Designing a nanobody against an Arenibaculum ribbon-helix-helix domain-containing protein

Target, the ribbon-helix-helix domain-containing protein from Arenibaculum sp.: MTDPAREDGVRMPRSANPQSQVTRTVVVRGHRTSIRMESVFWHLIESISTTEGLGVDDLLSEIDARRGQLTLTAAVRVFAVTYFKDAPPPR

Starting nanobody (numbered sequentially, like the target): QVQLVESGGGLVQPGGRLRLSCAASGFKFDNAWMQWYRQSPGTERELVAAIVVPADITDYGDSVKGRFTISRDNAKTTVYLEMNSLKPEDTATYYCSAWRRIKDYWGRGTQVTVSS

This is the structural model for those sequences.
């Protein structure tokens, strides 16, 4: 067996762009900075921004102020996942 | 209704130890960014320690690094601040805060006095 990633003899399709990361220039706590992260997380951040009525730069500034030892991108990912995991169950 | 209640403050001699507790209610504790702040009269409030729940990523103010430890107990919905090697400069009101769903919540504070 030459490729252990195969499953049931069918190779899973690869992403057409394995580096589907998007760079945006933003203002974080008064500083222009560039953030590169997966487009899905930009979508999640935009969704939170809309729901809470807080601009993206302001939201990123709040996360940056509280990130501790994390990089800003890691903190954004943790925040976004935590935010949506916290949604009430459907009923 | 979110409530944060600090306890464990008191009078202690220099070099002593205290453990502060922040009991949380009214929200899921395991999805919050929790912090301890302190303030002395005539000064601005300063960050002492922070913990990002659930990842347990911590950060500390420079003046307390190596002496203070933040931790949590999800079963009790409580955050702790373990304070060792206390100095008179650590005298302050200590406040617990939570940042959850972009809202800040604050406790009423607990007094810590380090004096001979």

All structures here are computed, so every effect on binding is a prediction rather than a measurement.

Mutant 1. R100Y and I102L both fall in the nanobody's CDR3, where R100 forms a salt bridge with target D86 and I102 rests against target E52, L54 and F79. No real change in binding is expected, and the starting design remains the current lead. Y100 hydrogen-bonds to D86 and lies against it, perhaps making up for the lost charge pair, while L102 trades target L54 for L59.

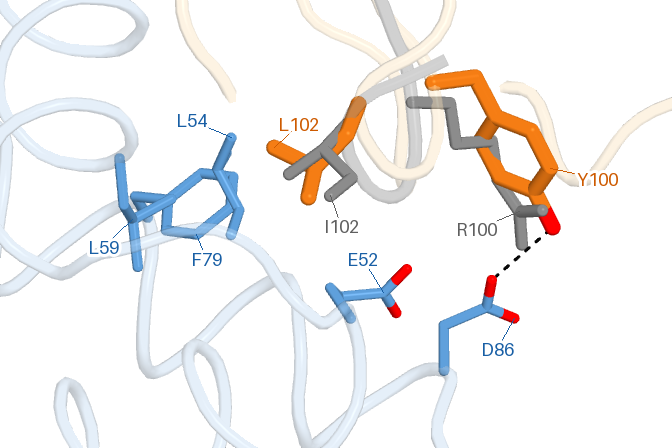
R100Y and I102L with target E52, L54, L59, F79 and D86, showing old side chains in gray, new ones in orange and target residues in blue. Each close-up shows one of several predicted models, with close polar atoms joined by dashes; the discussion ignores those that don't recur across predictions.

Mutant 2. R101K shortens a CDR3 side chain that leans on target Y83 and hydrogen-bonds to it. Predicted binding stays about level, so the swap is dropped. Lysine still lies along Y83, bonds to its backbone and adds a salt bridge to target D86. That gain may be offset as binder N31 stops packing on D86 and binder D104 comes near the like-charged target E62.

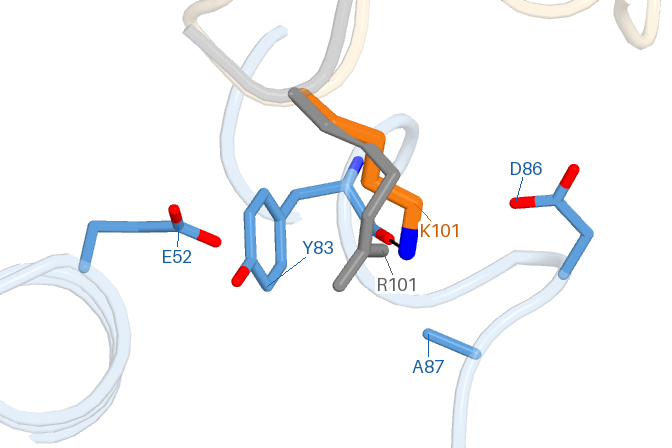
R101K with target E52, Y83, D86 and A87.

Mutant 3. P54F replaces a CDR2 proline that only grazes target T82. The swap is expected to help, and this mutant becomes the current lead. The phenyl ring reaches target V81, T82 and K85, while binder N31 picks up K85 and binder W33 hydrogen-bonds to T82. The larger hydrophobic side chain probably covers a stretch of helix that proline left exposed.

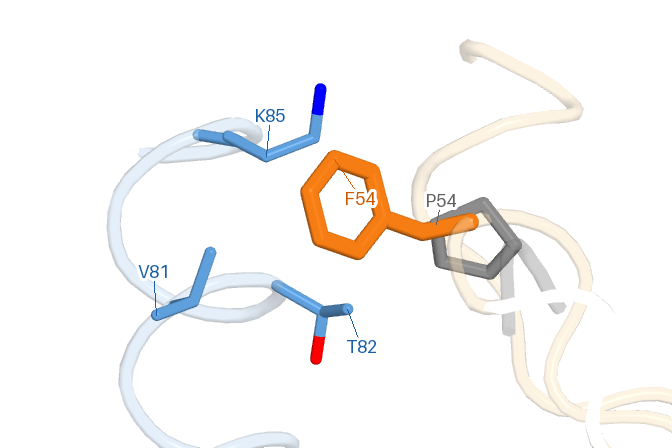
P54F with target V81, T82 and K85.

Mutant 4. K28T in CDR1 comes with R100Y. K28 hardly reaches target K85 and D86, and R100 is salt-bridged to D86. Together they are expected to help, and both are carried forward. T28 and Y100 each hydrogen-bond to D86, and binder N31 bonds to K85. Removing a positive charge near K85 may also be useful, though the two swaps' contributions can't be separated.

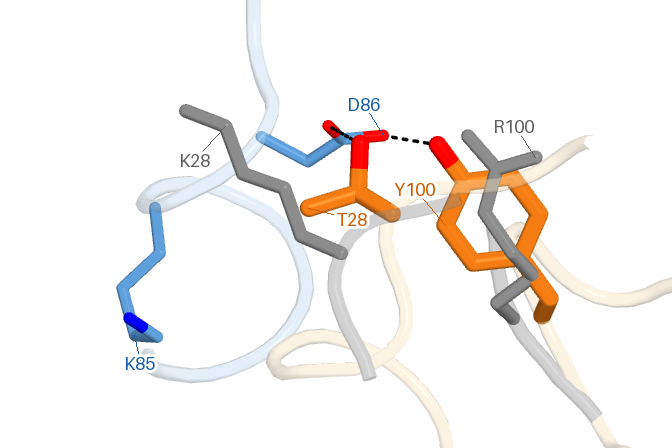
K28T and R100Y with target K85 and D86.

Mutant 5. D30E lengthens a CDR1 acid paired with target K85, and A55I enlarges a CDR2 residue with no consistent target contact. The pair is expected to help and joins the current lead. E30 keeps the salt bridge, and I55 settles against target L70 and V78. Binder N31 also shifts from target D86 to T82, bonding to its backbone. The added hydrophobic contact is a plausible reason, but neither swap is tested alone.

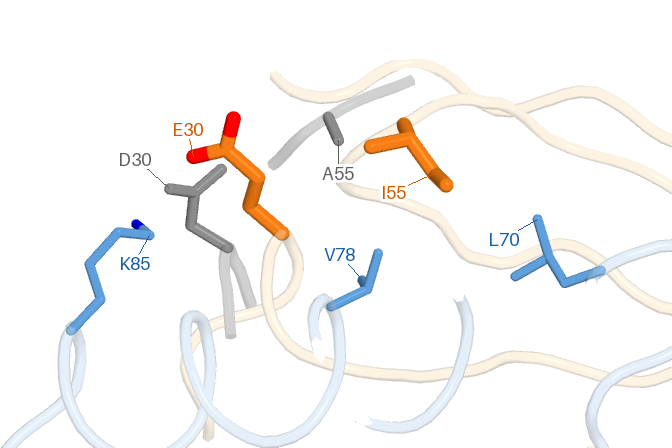
D30E and A55I with target L70, V78 and K85.

Mutant 6. V52I and I57S are both in CDR2. Binder V52 just brushes target L70 and V78, whereas I57 sits against L70. This combination is expected to help, so it becomes the current lead. Binder I52 now takes over the packing on L70, with S57 nearly out of reach. The target leucine may be better covered from position 52, although the contacts alone don't show why the exchange pays.

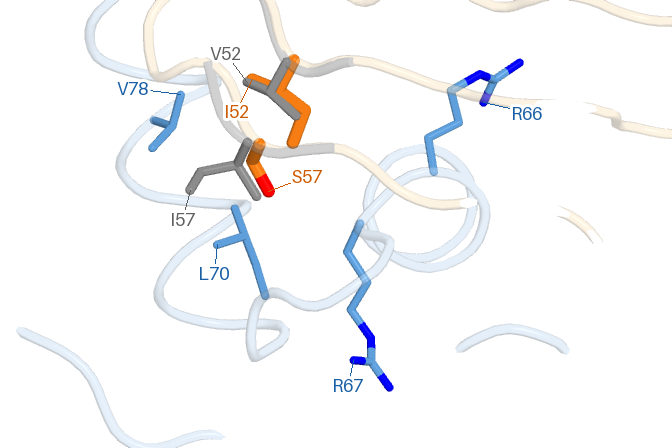
V52I and I57S with target R66, R67, L70 and V78.

Mutant 7. F54R and I102N put polar side chains in place of two hydrophobic ones. Binder F54 covers target T82 and K85, and I102 touches target E52, L54 and F79. The swaps are expected to hurt and are discarded. R54 keeps only K85, a like charge, and binder E30 loses its salt bridge there. N102 hydrogen-bonds to target E52 but lets go of L54 and F79. New polar contacts seem a poor trade for the lost packing.

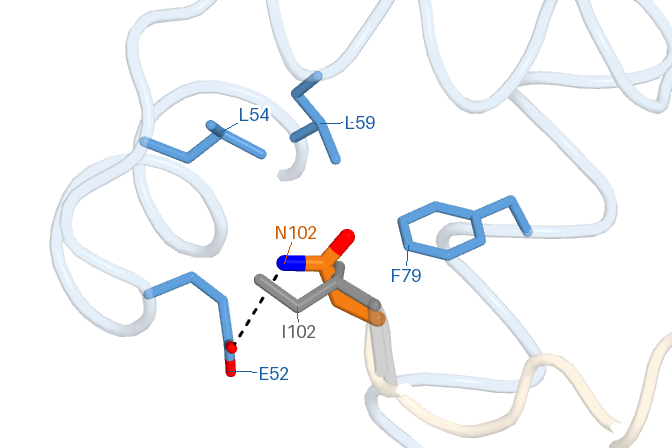
I102N with target E52, L54, L59 and F79.

Mutant 8. I52P changes the binder residue on target L70, and I102R the one on target E52, L54 and F79. They are expected to hurt badly, and the current lead stands. P52 still touches L70, and R102 even adds target L59 and salt bridges to E52 and E62. However, binder T28, E30 and N31 lose their polar links to target D86, K85 and T82. Proline may distort CDR2, or burying arginine among hydrophobic residues may cost more than its bridges return.

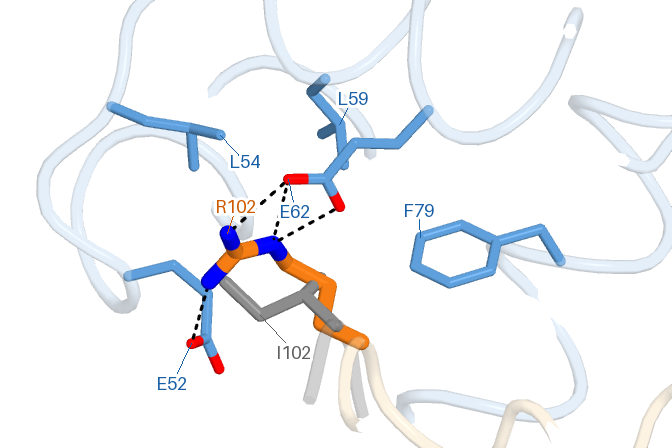
I102R with target E52, L54, L59, E62 and F79.

Mutant 9. W33Q removes a CDR1 ring that contacts target I63, R66, A75 and F79. It comes with D59Q, at a CDR2 acid that lies on target G68 and hydrogen-bonds to Q69. Little difference in binding is expected, and neither is kept. Both glutamines bond to the backbone of target R66, and Q59 stays on G68. Those bonds may compensate for the missing ring and for binder I52 leaving target L70.

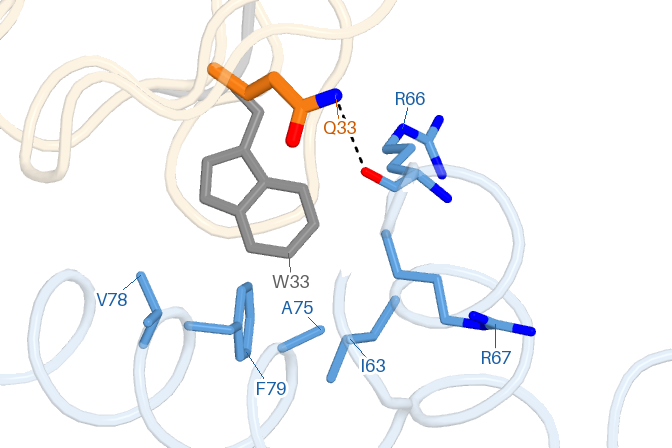
W33Q with target I63, R66, R67, A75, V78 and F79.

Mutant 10. Y100G strips away the side chain that packs against target D86 and hydrogen-bonds to it. On its own, this swap is expected to hurt a great deal, and it is rejected. Glycine has no lasting target contact, and binder N31 loses its bond to the target T82 backbone. Fresh polar contacts from binder R101 don't compensate. Position 100 probably needs a side chain that reaches D86, as both arginine and tyrosine do, and glycine may also loosen CDR3.

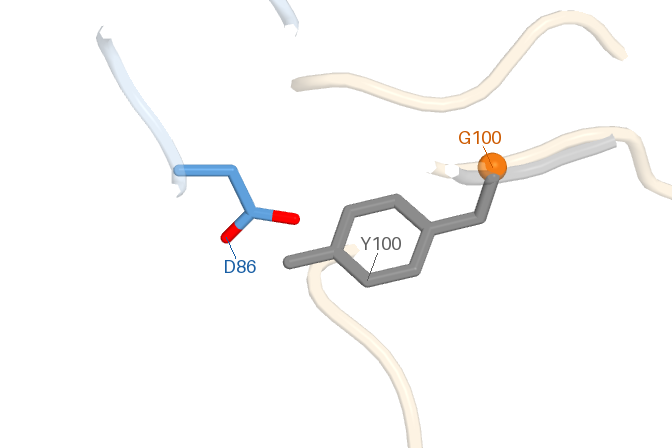
Y100G with target D86.

Mutant 11. R101G and I102V shrink neighbouring CDR3 residues. R101 lies along target Y83 and bonds to its backbone, while I102 meets target E52, L54 and F79. The pair is expected to hurt, leaving the current lead in place. V102 retains the same partners, but G101 scarcely touches Y83. That makes the missing arginine the likelier cause, though valine may also fill its site less well.

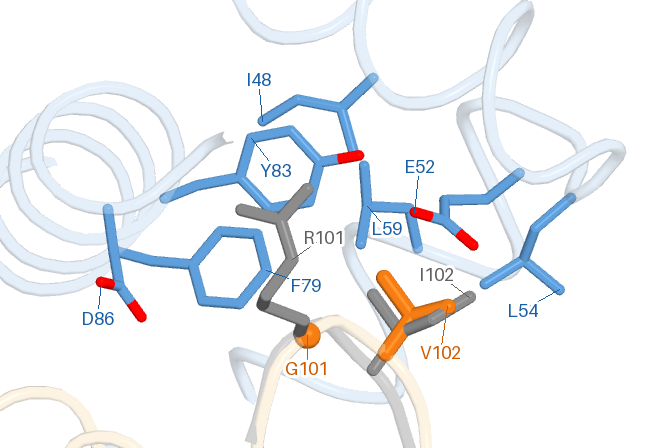
R101G and I102V with target I48, E52, L54, L59, F79, Y83 and D86.

Mutant 12. D59S and D104W each remove a binder acid. D59 contacts target G68 and Q69, and D104 in CDR3 forms a salt bridge with target R66. This mutant is expected to hurt binding severely and is set aside. Serine falls almost out of contact with the target loop, and tryptophan lies against R66 with no charge to offer it. Either loss, or both, could explain the drop.

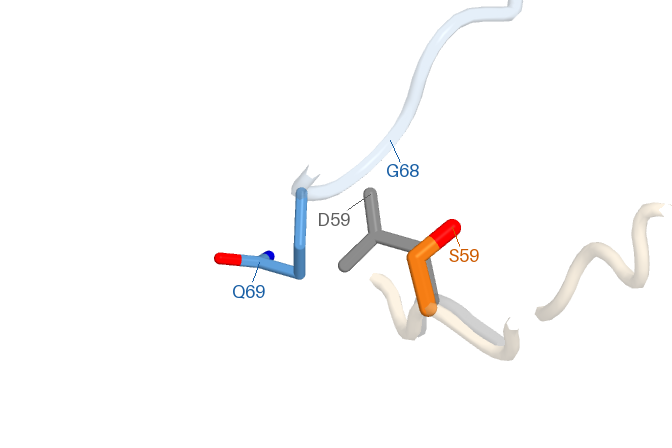
D59S with target G68 and Q69.

Mutant 13. D104P changes only the binder's salt-bridge partner for target R66. It is expected to hurt, so D104 stays. Proline makes only glancing contact with the arginine. Together with the previous mutant, this suggests that the negative charge matters here, although proline could also strain the CDR3 backbone.

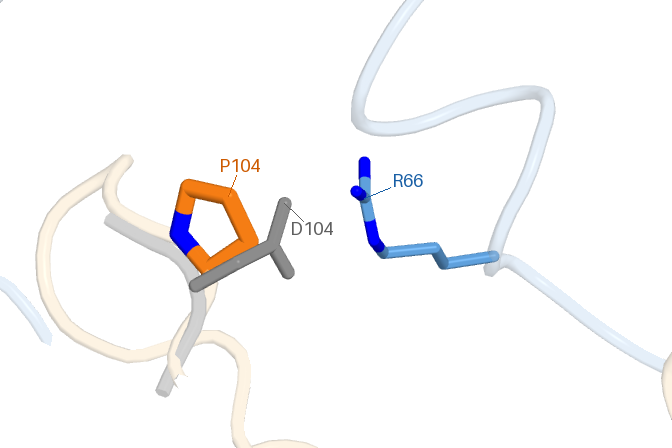
D104P with target R66.

Mutant 14. W99Q replaces the CDR3 tryptophan that spans target E62, I63, R66 and F79. The swap is expected to hurt substantially and goes no further. Glutamine holds on to R66 alone, and binder W33 also loses target I63. The broad indole ring probably covers the hydrophobic I63 and F79 in a way a slimmer, polar side chain cannot.

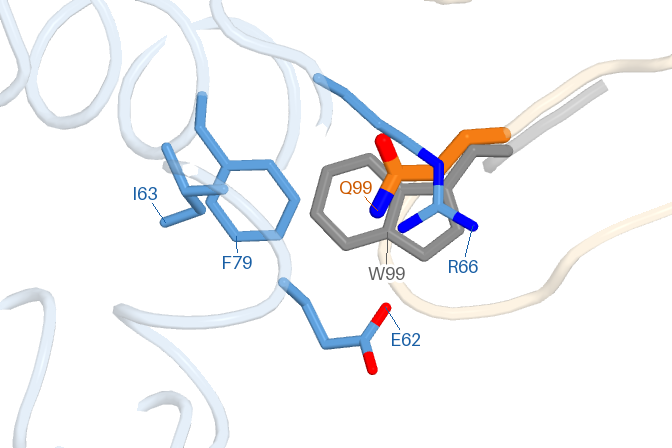
W99Q with target E62, I63, R66 and F79.

Mutant 15. I52T alters the binder's contact with target L70, and I102L its contact with target E52, L54 and F79. The two are expected to hurt heavily, and neither is adopted. T52 still meets L70, and L102 again trades target L54 for L59. Elsewhere, binder N31, W33 and F54 lose contacts with the target. Since I102L looked harmless in mutant 1, the polar threonine is the stronger suspect, but the surrounding sequence differs.

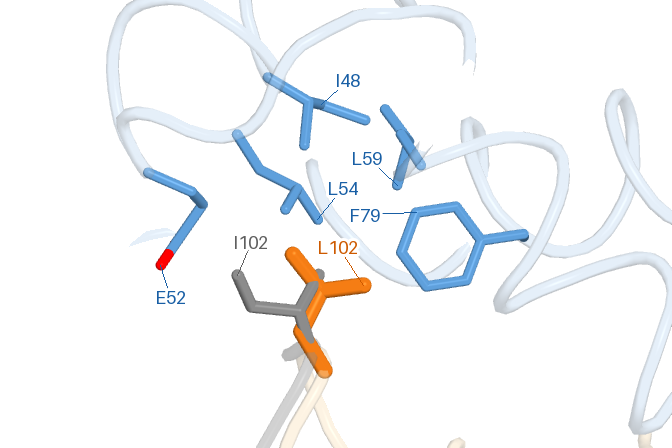
I102L with target I48, E52, L54, L59 and F79.

Mutant 16. I55V trims one carbon from the CDR2 residue touching target L70 and V78. Binding is expected to be much the same, and the current lead keeps I55. Valine stays on V78 and releases L70, which binder S57 now contacts. Either branched hydrophobic residue appears adequate, perhaps because its neighbours also cover L70.

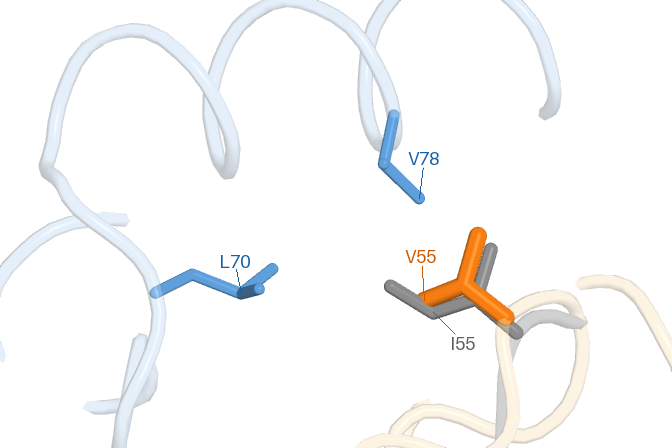
I55V with target L70 and V78.

Mutant 17. T58Y changes a CDR2 residue that skims target Q69, and W99E replaces the ring on target E62, I63, R66 and F79. They are expected to hurt greatly and are not kept. Y58 makes a backbone hydrogen bond to Q69, and E99 gains a salt bridge with R66 but loses the ring's other partners. The resemblance to W99Q suggests that a charge pair can't replace tryptophan's packing.

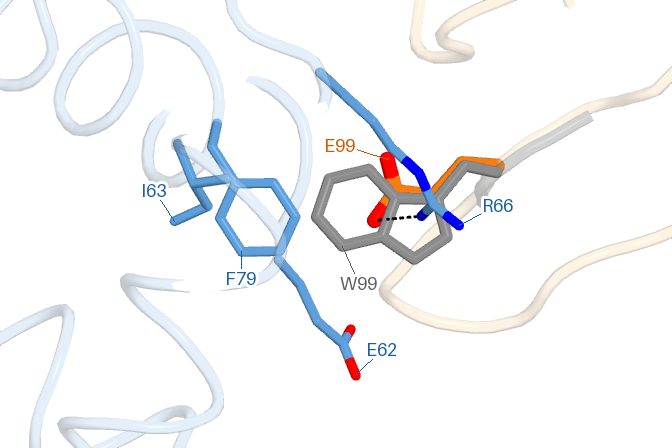
W99E with target E62, I63, R66 and F79.

Mutant 18. N31Y and R101M replace two hydrogen-bonding residues. Binder N31 touches target T82 and bonds to its backbone, and R101 does the same with target Y83. These swaps are expected to hurt, so the current lead is unchanged. Y31 spreads over target T82, K85 and D86, and M101 over Y83 and D86, but both backbone bonds disappear. Binder E30 and F54 also lose K85, possibly crowded out by the tyrosine.

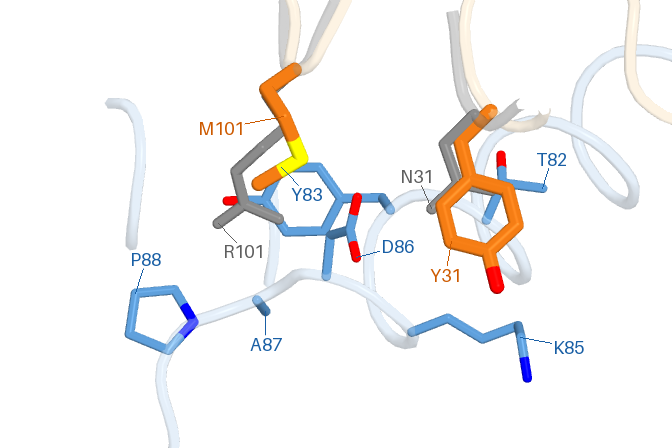
N31Y and R101M with target T82, Y83, K85, D86, A87 and P88.

Mutant 19. D59E lengthens the binder acid at target G68 and Q69, and I102M replaces the branched residue on target E52, L54 and F79. The combination is expected to hurt and is dropped. Binder E59 preserves the loop contacts, while M102 gives up target L54 and reaches L59 and E62. The contacts don't clearly explain the loss, though both new side chains are more flexible and may cost more to hold still.

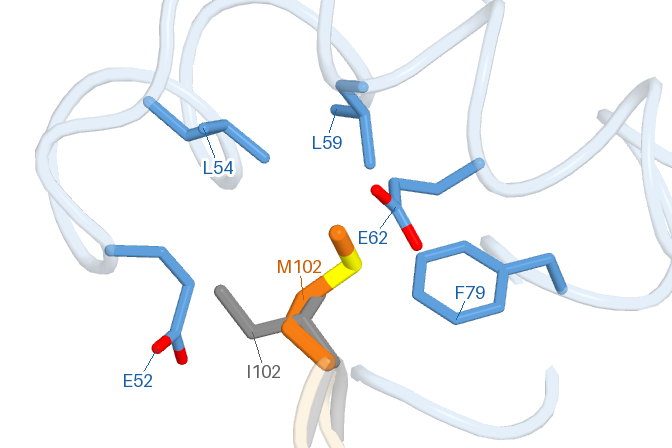
I102M with target E52, L54, L59, E62 and F79.

The best design overall is mutant 6, carrying K28T, D30E, V52I, P54F, A55I, I57S and R100Y. It is predicted to bind far better than the starting nanobody, and its interface is modelled with confidence.

Final sequence: QVQLVESGGGLVQPGGRLRLSCAASGFTFENAWMQWYRQSPGTERELVAAIIVFIDSTDYGDSVKGRFTISRDNAKTTVYLEMNSLKPEDTATYYCSAWYRIKDYWGRGTQVTVSS

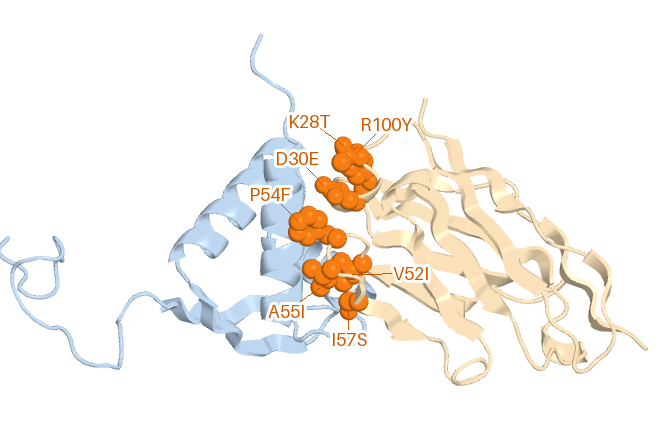
The whole final complex, with the target in pale blue, the binder in pale orange and the side chains that differ from the start as orange spheres.

For this target, the predictions favor hydrophobic packing supported by well-placed polar contacts. In CDR3, that means tryptophan at 99 over target I63 and F79, an acid at 104 for target R66, and a substantial hydrogen-bonding side chain at 100, such as tyrosine, for target D86. Arginine or lysine suits 101 against target Y83. Isoleucine is the safest choice at 102, beside target L54 and F79, though most alternatives come paired with other swaps.

In CDR2, the models favor phenylalanine at 54 on target T82 and K85, isoleucine at 52 on target L70, and isoleucine or valine at 55 on target V78. In CDR1, the favored set is T28, E30 and N31, facing target D86, K85 and T82 respectively. Binder W33 and D59 also contribute contacts, but changing both to glutamine is tolerated.

The predictions argue against glycine at 100, proline at 104 and smaller polar residues at 99. Less certainly, they discourage glycine at 101, proline or threonine at 52, and polar or charged residues at binder 54 and 102. A new salt bridge is no guarantee of better predicted binding, especially when it replaces a hydrophobic side chain that already fits.